The target was the ricin B lectin domain-containing protein from Coprinopsis marcescibilis.

Target sequence: MSFPTGHYFIRSVTQSPDNAIGRYVAEDRSLNPKQIVNGVVESEVQEEWIIENAGPSGYALRNAGARVGALEGKLFAFLIDDPRQFWRIVPFGDKSYRILNASDETSGWVFKQGELEQVEVKKLDQSGGEKELWVITSAER

Starting binder sequence: SAIDEVIERREAFEEFMRRLLRSPAFSPEEKEILKYIYRIGNRMFDDELYRLYEEEEERRRREEEEQ

Predicted complex (target, then binder):
């Protein structure tokens, strides 16, 4: 079964305190689009994502309500003028997933370790490295 | 705008909750309750912003079609 529309946690499979991702909030709140970066959990409160099931088109993913898309190989949350990109969420190994660009399934989300590093969207190798893999769990309650 | 107003309220809420979570006045048990309130509050803001962003995106798409 696929992901029903709802609230979820998304984390890199990388065993790191910065494995949670979300939008970076700069002082200028009008900036669009917002970068999706690592290490956004400061208070042990896990960030929730909205996964919207769009059937054959794949999934729309939202962080803080804003639709997430790729621009120039980087992941962003768009406050306006979102590119209406869809994602495929594909199981890979035990309890992990790849998150692929639905219009270019050789390309997907890649976690980047470091301080406030932006998630990349680029061609995936076939090794299944940990940085290409994500844990997605329901955020019921 | 409505979006800006919700964002301002969310930021105020998050700052308030972070101050409470950093305070030594609360026991570990009380801090777990505060974390739950923080998460539920953020979900409420996420859902409201989702609705507002969808409305804005639909409005812009319709305007583009009319041009």
């Amino acid at each position: 079964m696929s992901f029903p529309t709802g609230h979820y946690f998304i984390r890199s499979v990388t065993q790191s305190p910065d494995n949670a991702i979300g939008r970076y909030v700069a002082e200028d709140r009008s900036l669009n689009p917002k970068q999706i970066v690592n290490g956004v959990v400061e208070s042990e409160v896990q960030e929730e994502w909205i996964i919207e099931n769009a059937g054959p088109s794949g999934y729309a993913l939202r962080n803080a309500g804003a639709r997430v898309g790729a621009l120039e190989g980087k992941l962003f949350a768009f406050l306006i003028d979102d590119p209406r990109q869809f994602w495929r969420i594909v199981p890979f190994g035990d309890k992990s997933y790849r998150i692929l660009n639905a219009s270019d399934e050789t390309s997907g989300w890649v976690f980047k370790q470091g301080e406030l590093e932006q998630v990349e969207v680029k061609k995936l190798d076939q090794s299944g490295g940990e940085k290409e893999l994500w844990v997605i769990t329901s955020a019921e309650r | 705008s409505a979006i800006d107003e919700v964002i301002e309220r969310r930021e105020a809420f998050e700052e308030f909750m972070r101050r409470l979570l950093r305070s030594p006045a609360f026991s570990p048990e009380e801090k777990e309750i505060l974390k739950y309130i923080y998460r539920i509050g953020n979900r409420m803001f996420d859902d409201e912003l989702y609705r507002l962003y969808e409305e804005e995106e639909e409005r812009r798409r319709r305007e583009e079609e009319e041009q």

All structures and effects on binding described here were predicted by computation, and none was measured in a laboratory.

The first design changed the binder's I to K at position 7, E to D at 8, R to L at 43 and R to Q at 61. The modelled interaction got much weaker, so the starting sequence remained the working design. Binder R43, on helix 2, had rested against target H7, paired with E48 and hydrogen-bonded to the A139 backbone. Leucine can make neither polar contact, a plausible cost, although the variant could not be placed reliably and no mutation was isolated.

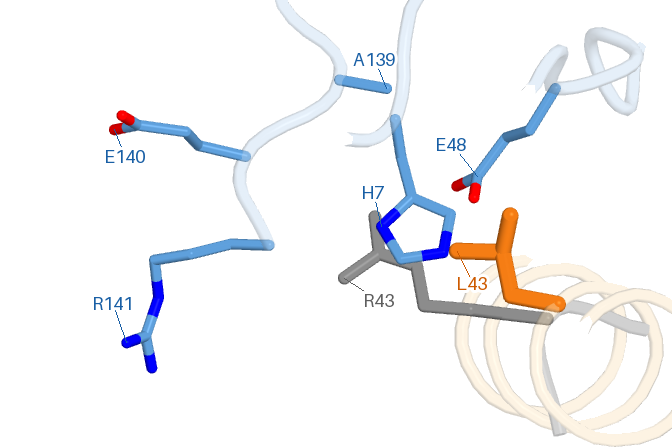
R to L at position 43, overlaid on the earlier pose near target H7, E48 and A139, with the old side chain gray, the new one orange and target residues blue. The close-ups each come from a single predicted structure, whose polar contacts are dashed; only those that persist from model to model count as bonds in the text.

Mutating Y to V at position 53 and R to W at 60 was expected to reduce affinity, and neither was kept. Binder Y53 had covered target G65, A66 and L79, a patch the shorter valine hardly reached. Position 60 gave up only a glancing contact with target D81, so losing the ring at 53 seemed the likelier cause.

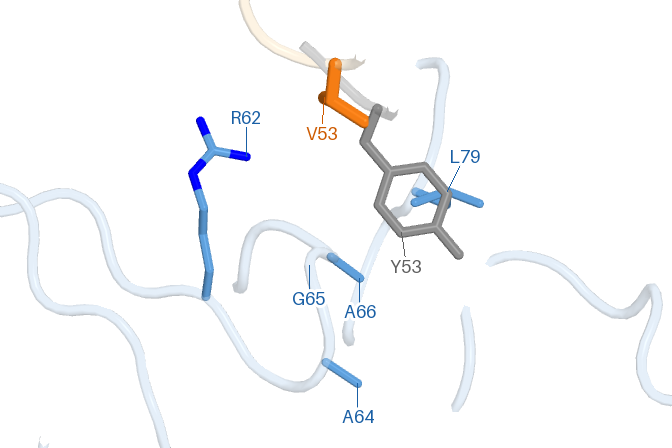
Y to V at position 53, beside target G65, A66 and L79.

With E to K at position 54 alone, the modelled interaction got stronger, and this became the working design. Binder E54 had paired with target R62 while sitting near the negative E52. Lysine reversed that arrangement, packing and pairing with E52 while lying close to R62. Farther along helix 2, binder R60 and E64 gained salt bridges to target D82 and R84, respectively, which may have contributed, although binder R39 lost its bridge to target E48.

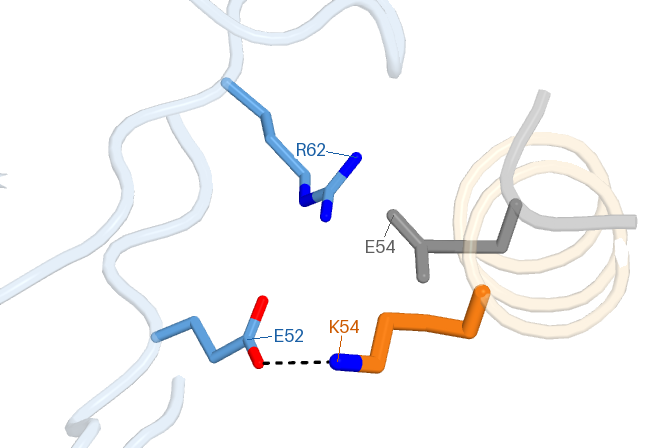
E to K at position 54, with target E52 and R62.

The next design combined R to S at position 43, D to V at 46, and R to Q at both 60 and 61. Predicted affinity fell sharply, and it was dropped. No dependable pose emerged, but the mutations removed the charges that had linked binder R43 to target E48 and E140, and binder R60 to target D82. Any relief from taking binder D46 away from target E48 was apparently insufficient.

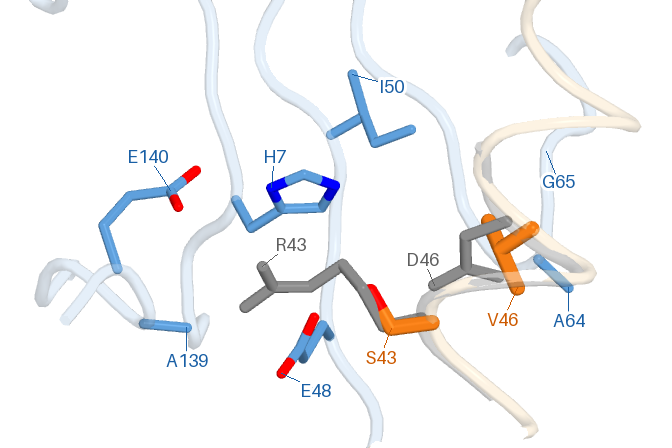
R to S at position 43 and D to V at 46, overlaid on the earlier pose near target H7, E48 and E140.

K to V at position 35, R to N at 43, L to G at 49 and R to Y at 60 together made the modelled interaction far weaker and were discarded. The binder's placement became uncertain. Besides the two arginines, it had given up K35, which had paired with target E44 and leaned on V45. Glycine may also have destabilized helix 2.

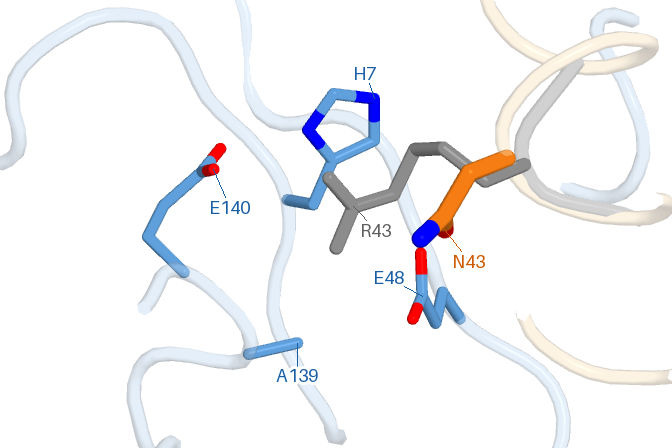
R to N at position 43, overlaid on the earlier pose near target H7, E48 and E140.

Changing D to L at position 47 and Y to N at 50 was expected to reduce affinity greatly, so the working design stood. Binder D47 had hydrogen-bonded to target H7, and binder Y50 had lain across target I50, E52 and R62. Leucine cannot make that bond and asparagine offers much less surface, so either could explain why no reliable pose was found.

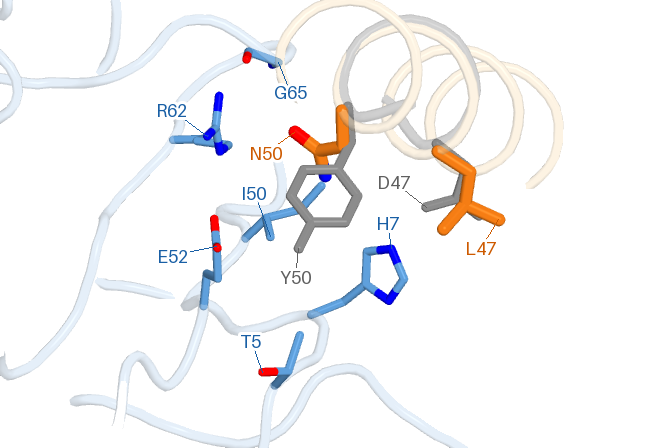
D to L at position 47 and Y to N at 50, overlaid on the earlier pose near target H7, I50, E52 and R62.

Y to H at position 53, on its own, left the modelled interaction much weaker and was set aside. The smaller, more polar ring may have covered target G65, A66 and L79 less well in this sequence, but there was no trustworthy pose in which to check.

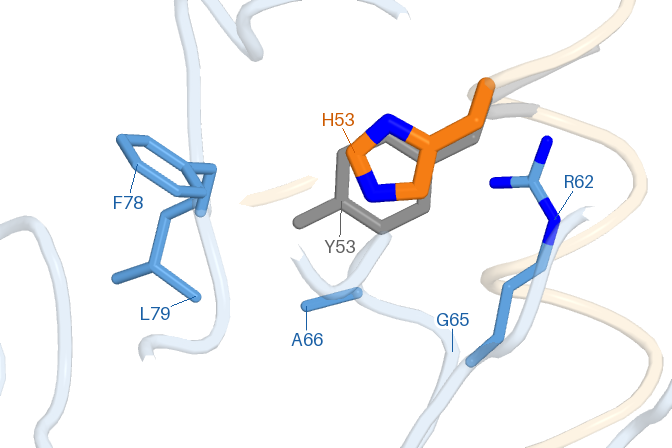
Y to H at position 53, overlaid on the earlier pose near target G65, A66 and L79.

Another design changed I to T at position 7, R to Y at 10, Y to R at 38 and D to S at 46. It was expected to enhance affinity, and all four entered the working design. On helix 1, T7 settled against target L79, while Y10 removed a positive charge near target R23, stayed against A64 and hydrogen-bonded to E47. On helix 2, R38 bonded to the backbone of target V45 and Q46, and S46 removed a negative charge near target E48. Binder E11 also moved from target R29 to R23, V25 and K34. Relief of repulsion probably helped, but no single mutation could be credited.

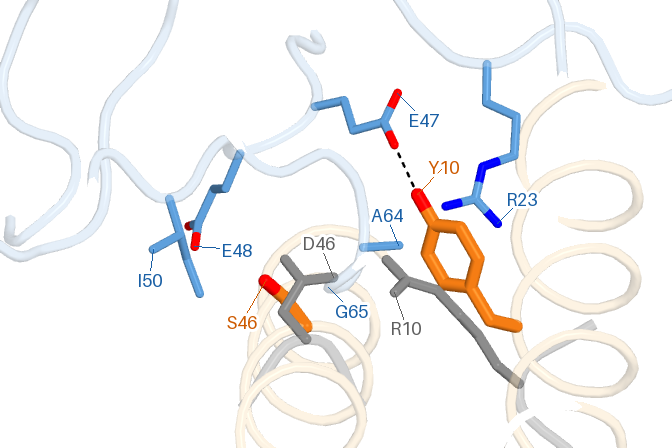
R to Y at position 10 and D to S at 46, with target R23, E47, E48 and A64.

After Y to K at position 10, the modelled interaction got weaker, and tyrosine stayed. Lysine still touched target A64 and even formed a salt bridge with E47. However, binder T7 left target L79, and binder E8 and E11 lost their bridges to target R29 and R23. The new charge pair apparently did not repay the disturbance along helix 1.

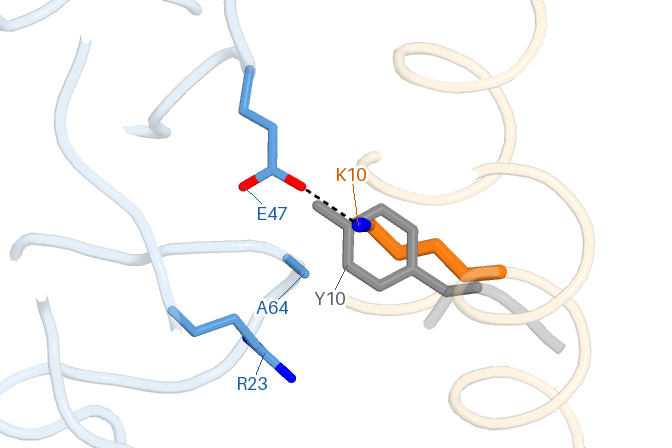
Y to K at position 10, with target R23, E47 and A64.

Pairing Y to R at position 10 with E to D at 57 lowered predicted affinity, and neither was adopted. Binder R10 paired with target E47 but put positive charge beside target R23, which lost its bridge to binder E11. Binder D57 kept the same target neighbours as the glutamate, R62 and D82, making position 10 the more probable cause.

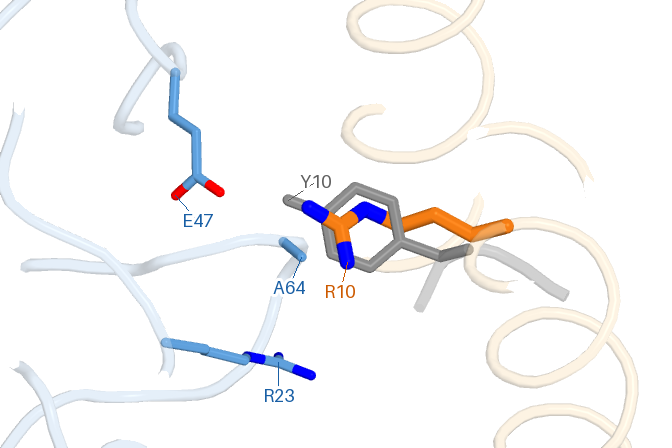
Y to R at position 10, with target R23, E47 and A64.

E to W at position 11 with R to D at 22 weakened the modelled interaction severely, and both were rejected. Binder E11 had paired with target R23 and K34, whereas the uncharged tryptophan only lay against V25 and R29. At binder position 22, aspartate lost the arginine's hydrogen bond to the target V40 backbone. Either loss could have mattered.

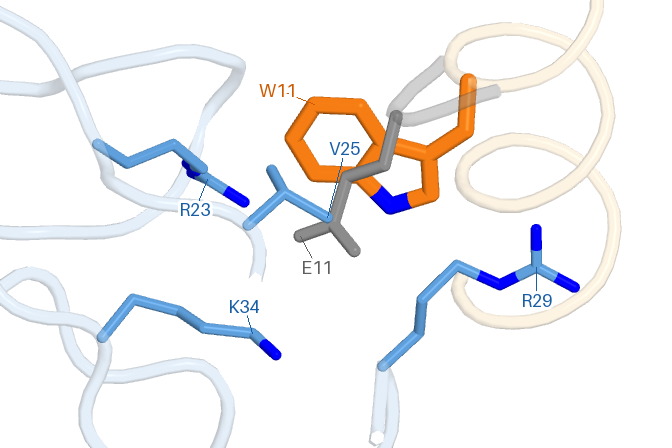
E to W at position 11, among target R23, V25, R29 and K34.

E to W at position 8 left predicted affinity about the same and was not carried forward. Tryptophan still rested on target R29 without the glutamate's salt bridge, suggesting that the bridge was dispensable or that the ring compensated for it.

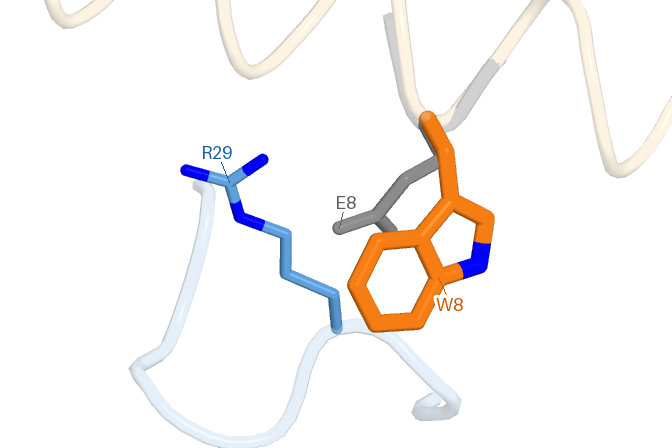
E to W at position 8, beside target R29.

A design with A to D at position 12 and Y to H at 53 made the modelled interaction stronger and became the working design. Where alanine had scarcely reached target R29, binder D12 formed a salt bridge, while binder E8 and E15 lost theirs. Binder H53 still covered target G65, A66 and L79, though without tyrosine's hydrogen bond to the L79 backbone. Since histidine alone had fared badly earlier, its effect may have depended on D12 or the intervening mutations; the contacts did not settle this.

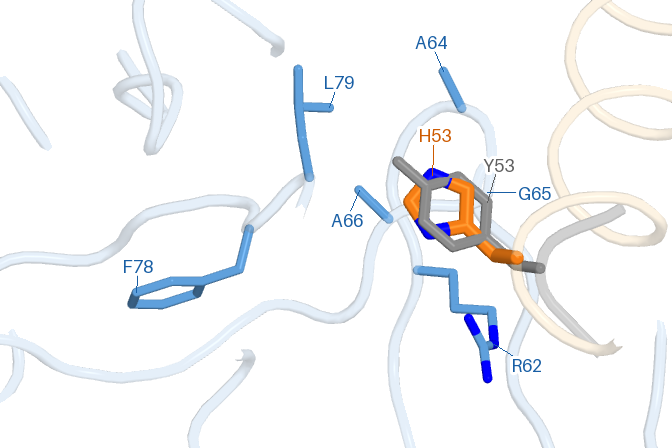
Y to H at position 53, with target G65, A66 and L79.

Y to R at position 10, E to R at 11, E to G at 14 and R to K at 22 were together expected to reduce affinity substantially, and none was retained. The binder shifted on the target. Its R11 sat against the like-charged target R29 instead of pairing with R23 and K34, and binder D12 lost its bridge to R29. Added positive charge probably suited this basic patch poorly.

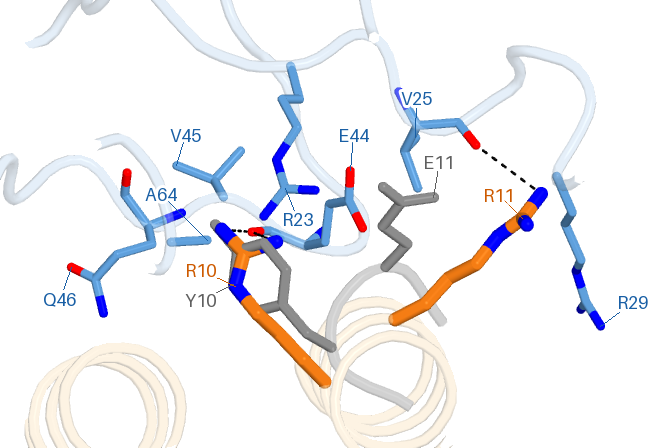
Y to R at position 10 and E to R at 11, with target R23, R29 and E44.

With R to K at position 38, the modelled interaction was essentially unchanged, and arginine stayed. Lysine kept the contact with target V45 but lost the hydrogen bonds to the V45 and Q46 backbone, so those bonds appeared not to be essential.

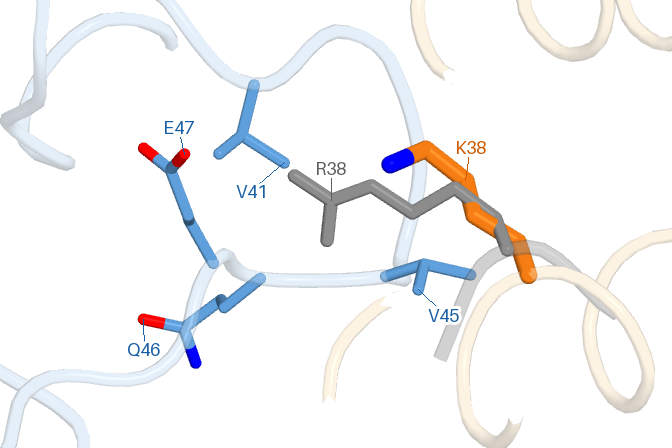
R to K at position 38, near target V45, Q46 and E47.

Mutating D to N at position 12 had little effect on expected affinity, and the working design kept aspartate. A hydrogen bond to target R29 replaced the salt bridge, suggesting that a neutral polar partner was enough.

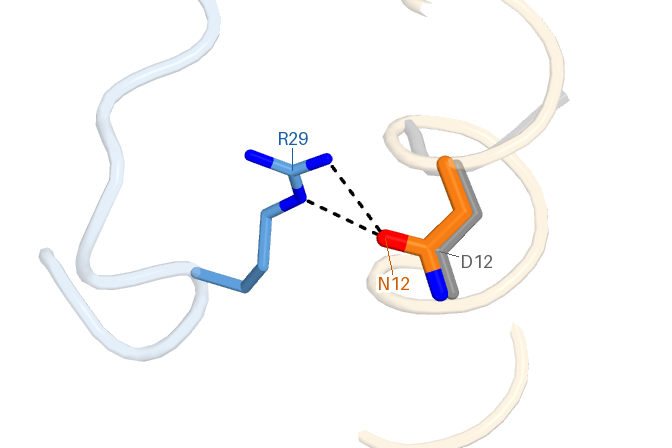
D to N at position 12, beside target R29.

E to Q at position 11 and K to Y at 54 gave a far weaker modelled interaction and were not kept. Binder Q11 lay against target R29 with no bridges to R23 or K34, and binder Y54 only grazed target E52. Losing charge pairs on both helices was the likely cause, though their shares could not be separated.

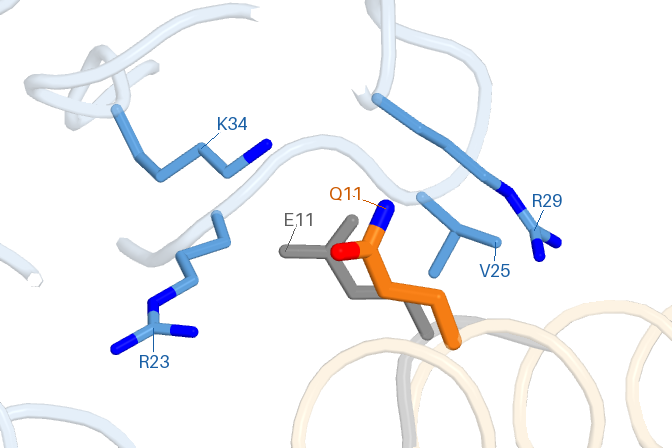
E to Q at position 11, among target R23, V25, R29 and K34.

Combining D to V at position 12, L to F at 21, D to E at 47 and R to P at 60 was expected to reduce affinity, leaving the working design in place. Binder V12 and E47 touched target R29 and H7, respectively, without the former polar bonds, and binder F21 lay on target E42 and S43 instead of V45. Proline removed a salt bridge to target D82 and may have distorted helix 2.

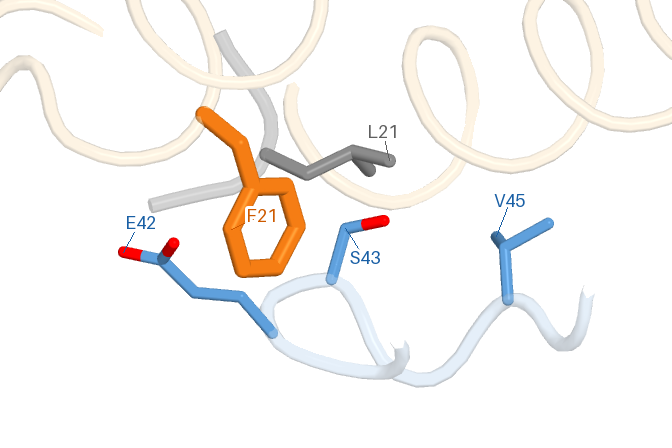
L to F at position 21, with target E42, S43 and V45.

The best design overall carried T7, Y10, D12, R38, S46, H53 and K54. Its interface was predicted with confidence, and its modelled interaction was far stronger than that of the starting binder.

Final binder sequence: SAIDEVTERYEDFEEFMRRLLRSPAFSPEEKEILKYIRRIGNRMFSDELYRLHKEEEERRRREEEEQ

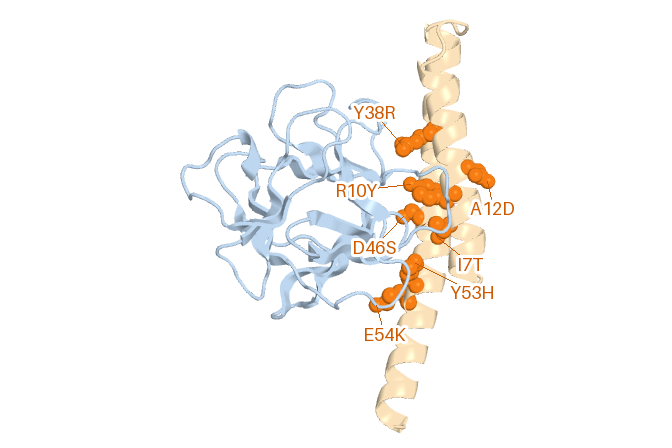
The final complex, with the target pale blue, the binder pale orange and side chains that differ from the start as orange spheres.

On binder helix 1, the predictions favored glutamate at 11 for target R23 and K34, aspartate or asparagine at 12 for target R29, and tyrosine over a positive residue at 10. Position 8 tolerated tryptophan.

On helix 2, they favored lysine at 54 for target E52 and a ring at 53 over target G65, A66 and L79, with histidine succeeding only in the later sequence. Arginine and lysine served about equally at 38. Evidence from combined mutations also supported keeping binder R43 beside target E48, D47 at target H7, Y50 over target I50 and R62, and a small neutral residue at 46. The predictions argued against adding positive charge opposite the target's basic patch, removing the charges at binder positions 11, 43 and 54, and, less certainly, putting glycine or proline into the helices.